# A minibinder on the surface of TRM112

The binder covers a patch of the multifunctional methyltransferase subunit TRM112-like protein where helices present leucine, methionine and phenylalanine side chains. Basic residues border this patch, and neighboring loops offer polar side chains and exposed backbone.

Target sequence: MKLLTHNMLTSHVQGVTKGYPLIIKATEVKVNELEFNAQFVSRMIPKLEWKALIQAAEWLGQSQDLPSTPKPNYESVEDFLRKVHRILLEVEVVEGCLQCPESGREFPISNGVPNLLLIEDE

The starting minibinder, 66 residues long: DELLEMMVEIFVSAGGMSEEDFKEWMEENLESDDFEELFEELAFSYFSENGVELMFALRDAYLESQ

Here is the predicted structure of the unmutated complex.
């Protein structure tokens, strides 16, 4: 699971209204080097829930030098864009689970793919 | 295409529908003028508010790469 994916996921367990961000309980993490794309990263930054990204990076021991809010004029700050690229796209949770912060329901991450399917809806 | 596969993986991970069903939906709607309205109706309970906007950004990046 990339942290871009984590930023988008929320718990939809019945009765939960504040199921975001999901708590990361990683058992295997890898970092995959990817080609840096400044334009793509710059497009994503204003749409990210920034505090959730910071929290996720901290859970993985990957939070370093990221500000509490995106820097002004970040499009011209390559060092910042490269840090976001690394955290957003290159860090991957391969095995573990995601936990709803309100209900405590856990969802599996297997082979880098989280599954938020609710069994009780069957 | 990596962007398309990423969008599919994200939506399927959210628990909204099967990979096959979502791929079929995207074939019909990805280039539609109504995509954003249709996607919001499909996804409103599965994603965070900003997650829908991120999906729109992924779609735009994909279409620009074509």
């Amino acid at each position: 699971m990339k942290l871009l994916t984590h930023n988008m996921l929320t718990s939809h367990v019945q009765g939960v209204t504040k199921g975001y961000p999901l708590i990361i309980k990683a058992t295997e993490v890898k970092v995959n080097e990817l080609e840096f794309n400044a334009q793509f990263v710059s497009r994503m930054i204003p749409k990210l829930e920034w505090k959730a990204l910071i929290q996720a990076a901290e859970w993985l021991g990957q939070s370093q030098d990221l500000p509490s809010t995106p820097k002004p004029n970040y499009e011209s700050v390559e060092d910042f864009l490269r840090k976001v690229h690394r955290i957003l796209l290159e860090v991957e949770v391969v095995e573990g689970c995601l936990q709803c912060p309100e209900s405590g329901r856990e969802f599996p991450i297997s082979n880098g793919v989280p599954n938020l399917l609710l069994i009780e809806d069957e | 295409d990596e962007l398309l596969e990423m969008m599919v993986e994200i939506f399927v991970s959210a628990g909204g529908m099967s990979e096959e069903d979502f791929k079929e939906w995207m074939e019909e709607n990805l280039e539609s003028d109504d995509f954003e309205e249709l996607f919001e109706e499909l996804a409103f309970s599965y994603f965070s508010e900003n997650g829908v906007e991120l999906m729109f950004a992924l779609r735009d990046a994909y279409l620009e790469s074509q």

At the outset, binder helix 1 lays L3 against target F40, and I10 against target T5 and M8. Binder helix 4 covers target L4, M8, F40, M44 and K47, while the loop leading into it meets target N7, M8 and Y20.

All structures and outcomes here are computed predictions, and none is an experimental measurement. Each design is made from, and compared with, the best one so far, called the reference.

## The end of helix 1 and the start of helix 4

The first design carries S13->I. Binder S13 rests against target P114, hydrogen bonds to its backbone, and shares a main-chain hydrogen bond with target L116. Predicted binding is reduced. Isoleucine contacts target L9, P114 and L116, but the hydrogen bonds disappear. A bulky, branched side chain probably hinders the close approach of the backbones.

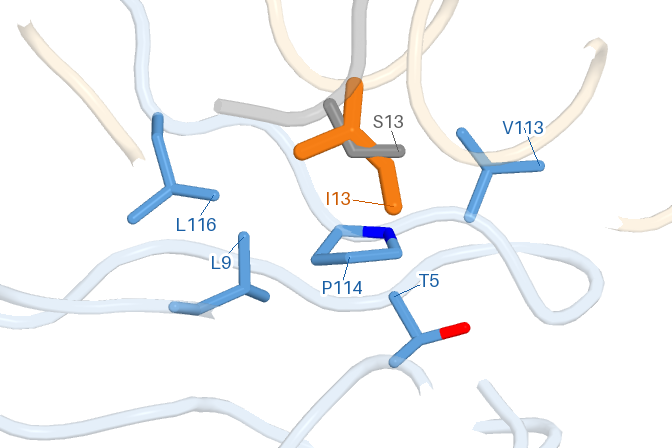
S13->I beside target T5, L9, V113, P114 and L116, with the old side chain in gray, the new one in orange and target residues in blue. Throughout, dashed lines are the polar contacts of just the one model drawn; some don't hold up in repeat predictions, and the text doesn't count them.

N50->K replaces a helix 4 asparagine that hydrogen bonds to target N7 and the backbone of target K47. The design ranks lower. Lysine instead bonds to the backbone of target L48 and lies against target E49, and binder S13 and S48 each give up a hydrogen bond. The shorter amide seems better placed to reach target N7.

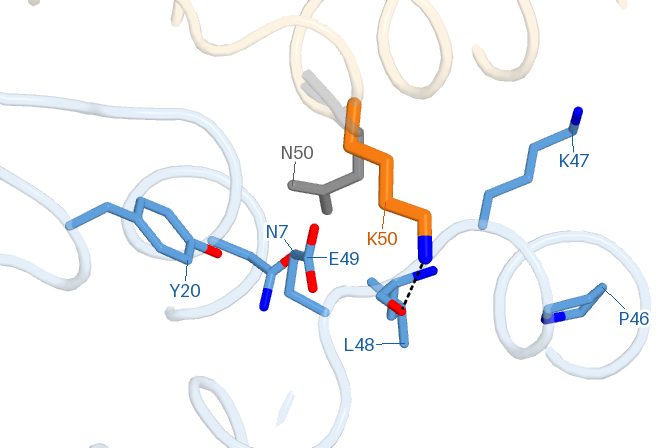
N50->K with target N7, Y20, K47, L48 and E49.

In A14->K, the original helix 1 alanine only grazes target L9, H12 and L116. The mutation is predicted to destabilize the complex. Lysine reaches target L9 and hydrogen bonds to target H12, while binder S48 loses hydrogen bonds to target N7 and M8. Making room for the long side chain may disturb the binder loop's fit.

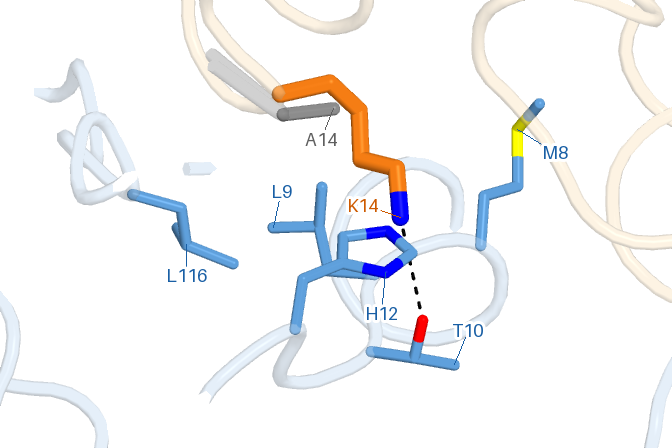
A14->K with target M8, L9, T10, H12 and L116.

G15->E alters the loop just after helix 1, where glycine has marginal contact with target L116 and L117. This design ranks below the reference. Glutamate merely brushes target L117, and binder M55 loses contact with target M8. The new charge finds no partner, and the turn may need a backbone shape that glycine adopts more easily.

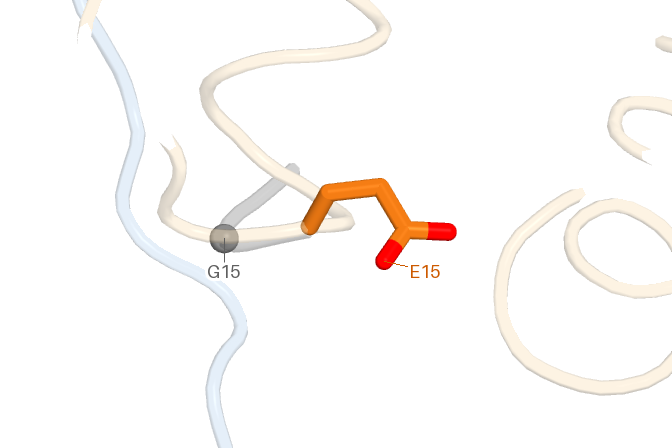
G15->E, with the old binder laid onto the new pose and no target residue near enough to be drawn.

N50->M puts a nonpolar chain in place of the amide that bonds to target N7 and K47. The result is a reduction in predicted binding. Methionine leans on target E49 and replaces neither bond. Like lysine, it abandons target N7, which suggests that this polar link matters.

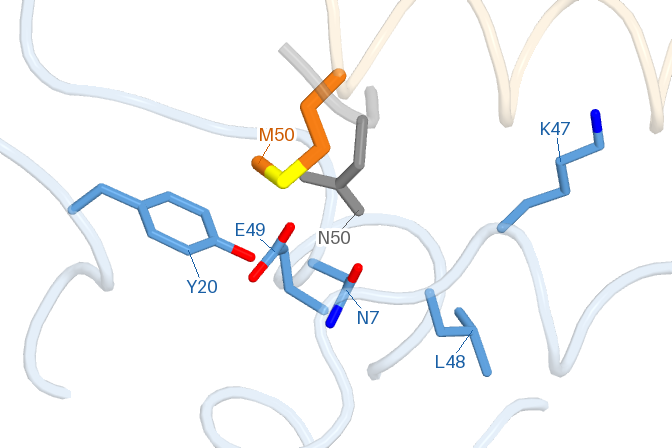
N50->M with target N7, Y20, K47, L48 and E49.

## Helix 3, helix 4 and the loop between them

Y46->K exchanges a helix 3 tyrosine that lies against target H12. Predicted binding is improved, and this design becomes the reference. Lysine only skims target T10 and H12, so the contacts do not explain the gain. One possibility is that a positive charge relieves repulsion within the very acidic binder.

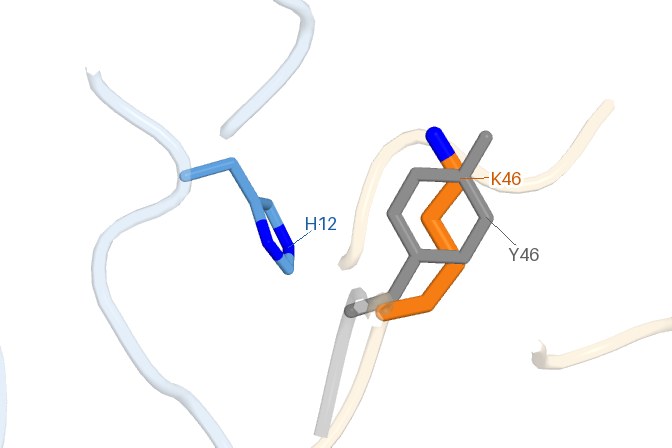
Y46->K with target H12.

With K46 carried forward, A57->V enlarges a helix 4 alanine nestled against target R43, M44 and K47. Predicted binding is essentially unchanged, and the reference keeps alanine. Valine retains target R43 and M44 but loses K47, while binder L58 gains contact with target M44. These changes may offset each other.

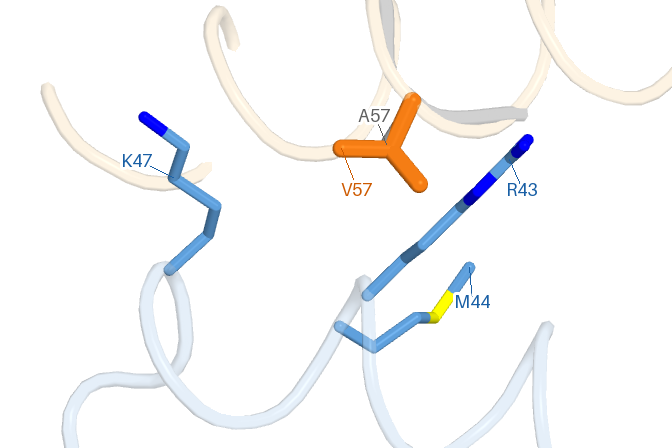
A57->V with target R43, M44 and K47.

S48->D changes the loop serine that hydrogen bonds to the backbone of target N7 and M8 and touches target Y20. The mutation is predicted to stabilize the complex, and it joins K46 in the reference. Aspartate trades those contacts for a hydrogen bond to target T10, plausibly a good partner for a carboxylate. Elsewhere, binder M6 gains target L89 and binder S13 gains target L9, although S13 loses its hydrogen bond to target P114 and binder F47 leaves target M8. The benefit may therefore reflect a broader adjustment of the interface.

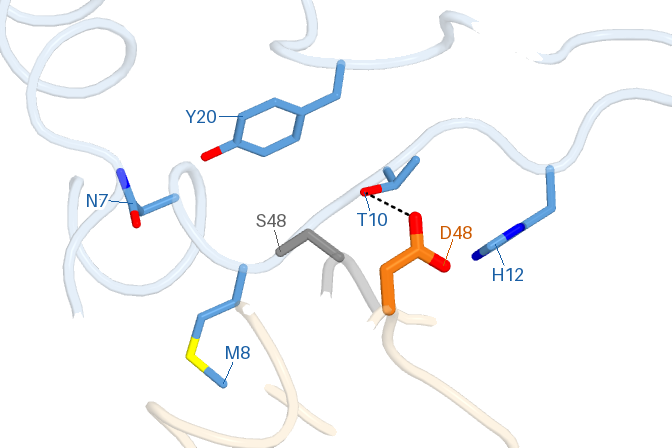
S48->D with target N7, M8, T10, H12 and Y20.

## The hydrophobic center and its rim

G15->I replaces the loop glycine, which now lightly touches target N115 and L117. Predicted binding is sharply reduced. Isoleucine makes only glancing contact with target L117, and binder D48 loses its bond to target T10. Since both a charged and a nonpolar replacement rank lower, the likely cause is the loss of glycine's backbone freedom.

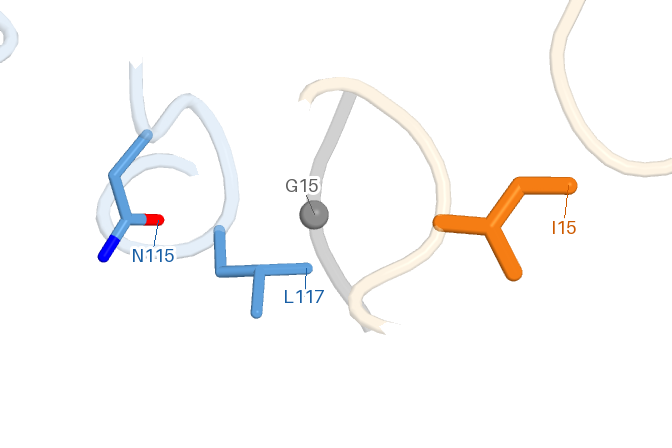
G15->I with target N115 and L117.

L54->M alters a central residue of helix 4, surrounded by target N7, M8, M44, K47 and L48. The design ranks far lower. Methionine keeps most of these neighbors but loses target N7, and the bond from binder D48 to target T10 breaks. The site appears to select leucine's branched shape as well as its hydrophobicity.

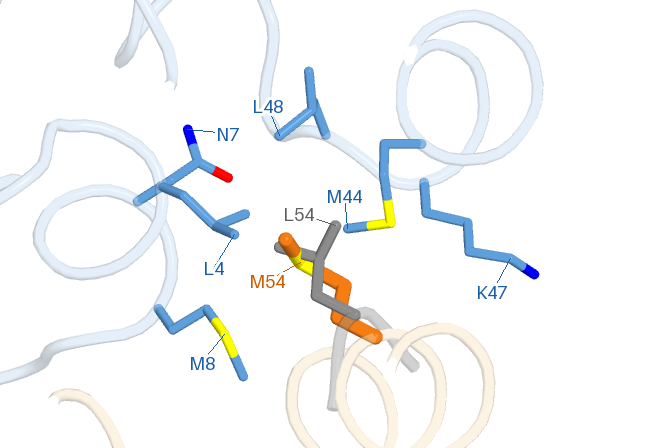
L54->M with target L4, N7, M8, M44, K47 and L48.

One helical turn along, L58->A shortens the leucine that sits against target L4 and F40. The complex is predicted to be strongly destabilized. The binder can no longer be placed reliably, so its new contacts are uncertain. Alanine probably leaves a gap in the hydrophobic center.

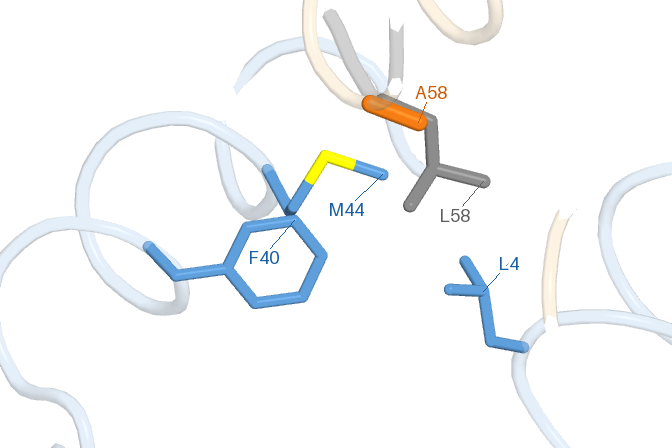
L58->A with target L4, F40 and M44.

S13->I is now made alongside K46 and D48. Here the serine contacts target L9 and P114 and pairs its backbone with that of target L116. Predicted binding is greatly reduced. Isoleucine touches target T5, L9 and P114, but the binder shifts, losing both the backbone pairing and the bond to target T10. As before, the added bulk seems incompatible with main-chain bonding at this edge.

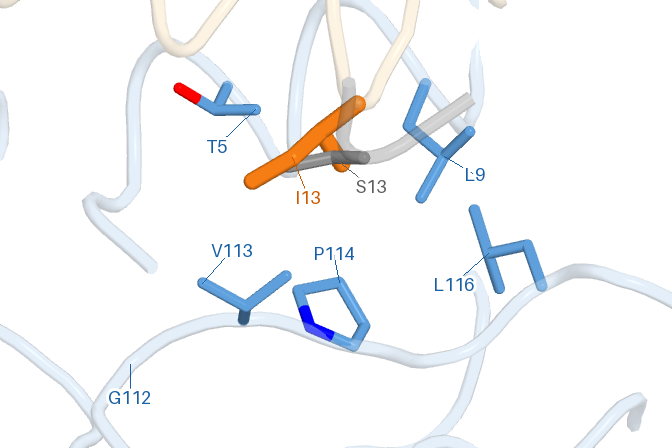
S13->I with target T5, L9, G112, V113, P114 and L116.

A61->G removes a helix 4 methyl group that rests on target F40. This design falls far below the reference in rank. Glycine scarcely reaches target F40 or R43, and binder D48 again parts from target T10. Poorer coverage of the aromatic ring and glycine's low helix propensity may both contribute.

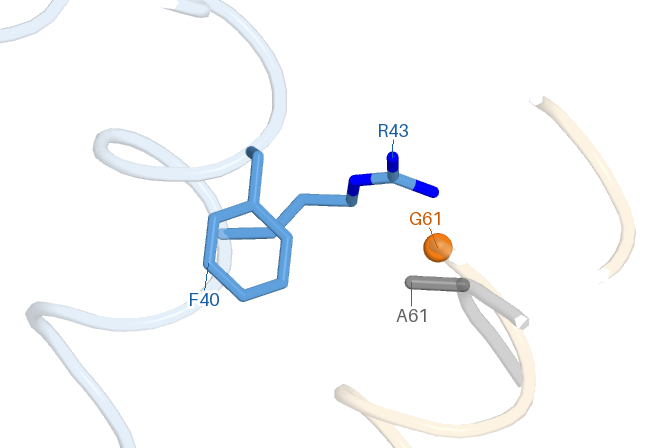
A61->G with target F40 and R43.

A57->V is next combined with K46 and D48, in a reference whose alanine still meets target R43, M44 and K47. This time the mutation is predicted to destabilize the complex severely. Valine contacts target F40, R43 and M44, while binder L54 loses target N7 and binder D48 loses target T10. Because valine is tolerated with S48, the arrangement adopted with D48 may leave less room at this position.

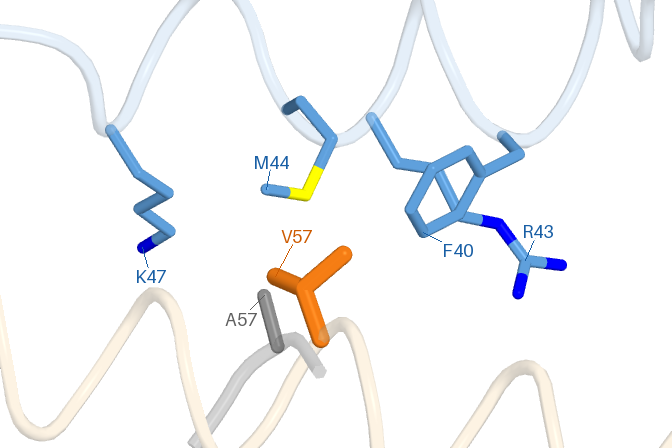
A57->V with target F40, R43, M44 and K47.

In the same reference, N50->K replaces an asparagine that now bonds to the backbone of target N7 and touches target E49. The design ranks lower. Lysine forms a salt bridge with target E49, but the links to target N7 and T10 are lost. Every replacement at binder position 50 forfeits target N7, and a favorable charge pair apparently does not compensate.

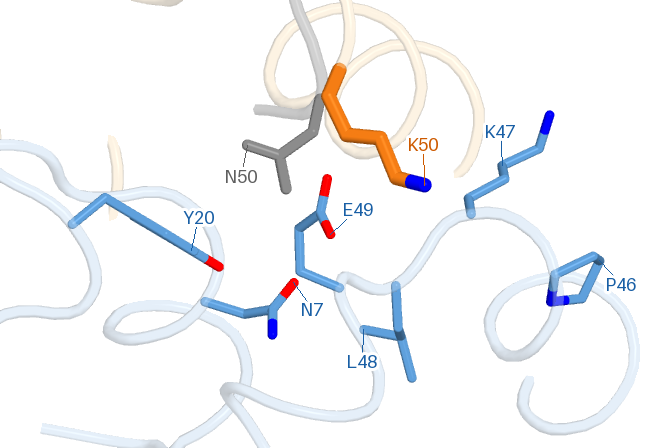
N50->K in the presence of binder K46 and D48, with target N7, Y20, K47, L48 and E49.

A14->R lengthens the alanine that lies at the fringe of target L9, L116 and L117. A large reduction in predicted binding follows. Arginine lies along target L9, H12 and L116 and hydrogen bonds to target H12 and the T10 backbone, while binder A57 loses target R43. These contacts alone do not account for the drop. As with lysine, confining a long, charged side chain here may cost more than its new bonds return.

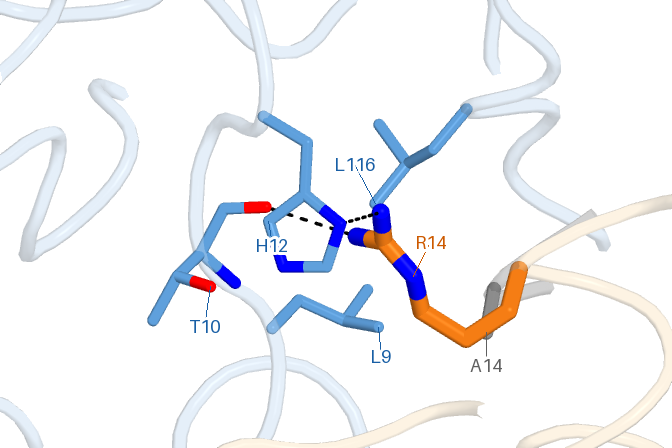
A14->R with target L9, T10, H12 and L116.

## The interface as a whole

The best design overall is Y46->K + S48->D. It ranks far higher than the start, and its interface is predicted with confidence.

Its sequence: DELLEMMVEIFVSAGGMSEEDFKEWMEENLESDDFEELFEELAFSKFDENGVELMFALRDAYLESQ

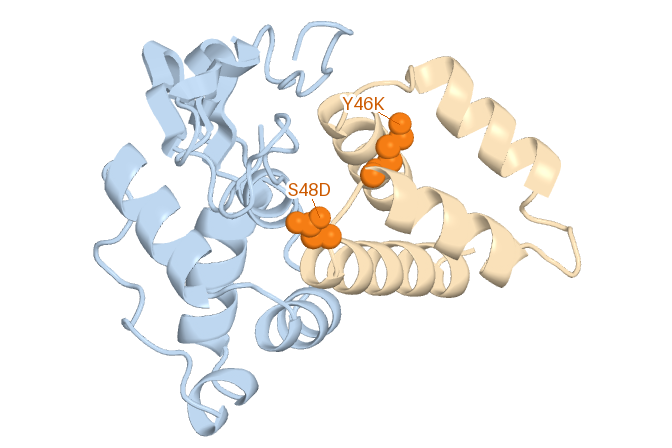
The whole final complex, with the target in pale blue, the binder in pale orange and the side chains of Y46->K + S48->D as orange spheres.

The predictions favor a closely fitted hydrophobic face on binder helix 4: leucine at 54 against target M8 and M44, leucine at 58 against target L4 and F40, and alanines at 57 and 61. Binder L3, M6, I10 and M55 extend the nonpolar contact, and binder E64 forms a salt bridge with target R43, though no mutation tests these positions.

Around that center, the predictions favor short side chains on the binder: serine at 13, whose backbone pairs with target L116, alanine at 14, glycine at 15, aspartate at 48 facing target T10, and asparagine at 50 reaching target N7. At the peripheral position 46, lysine is preferred to tyrosine.

The changes they disfavor are added bulk at binder positions 13 to 15, long side chains at 50, methionine at 54, smaller residues at 58 or 61, and valine at 57 once D48 is present.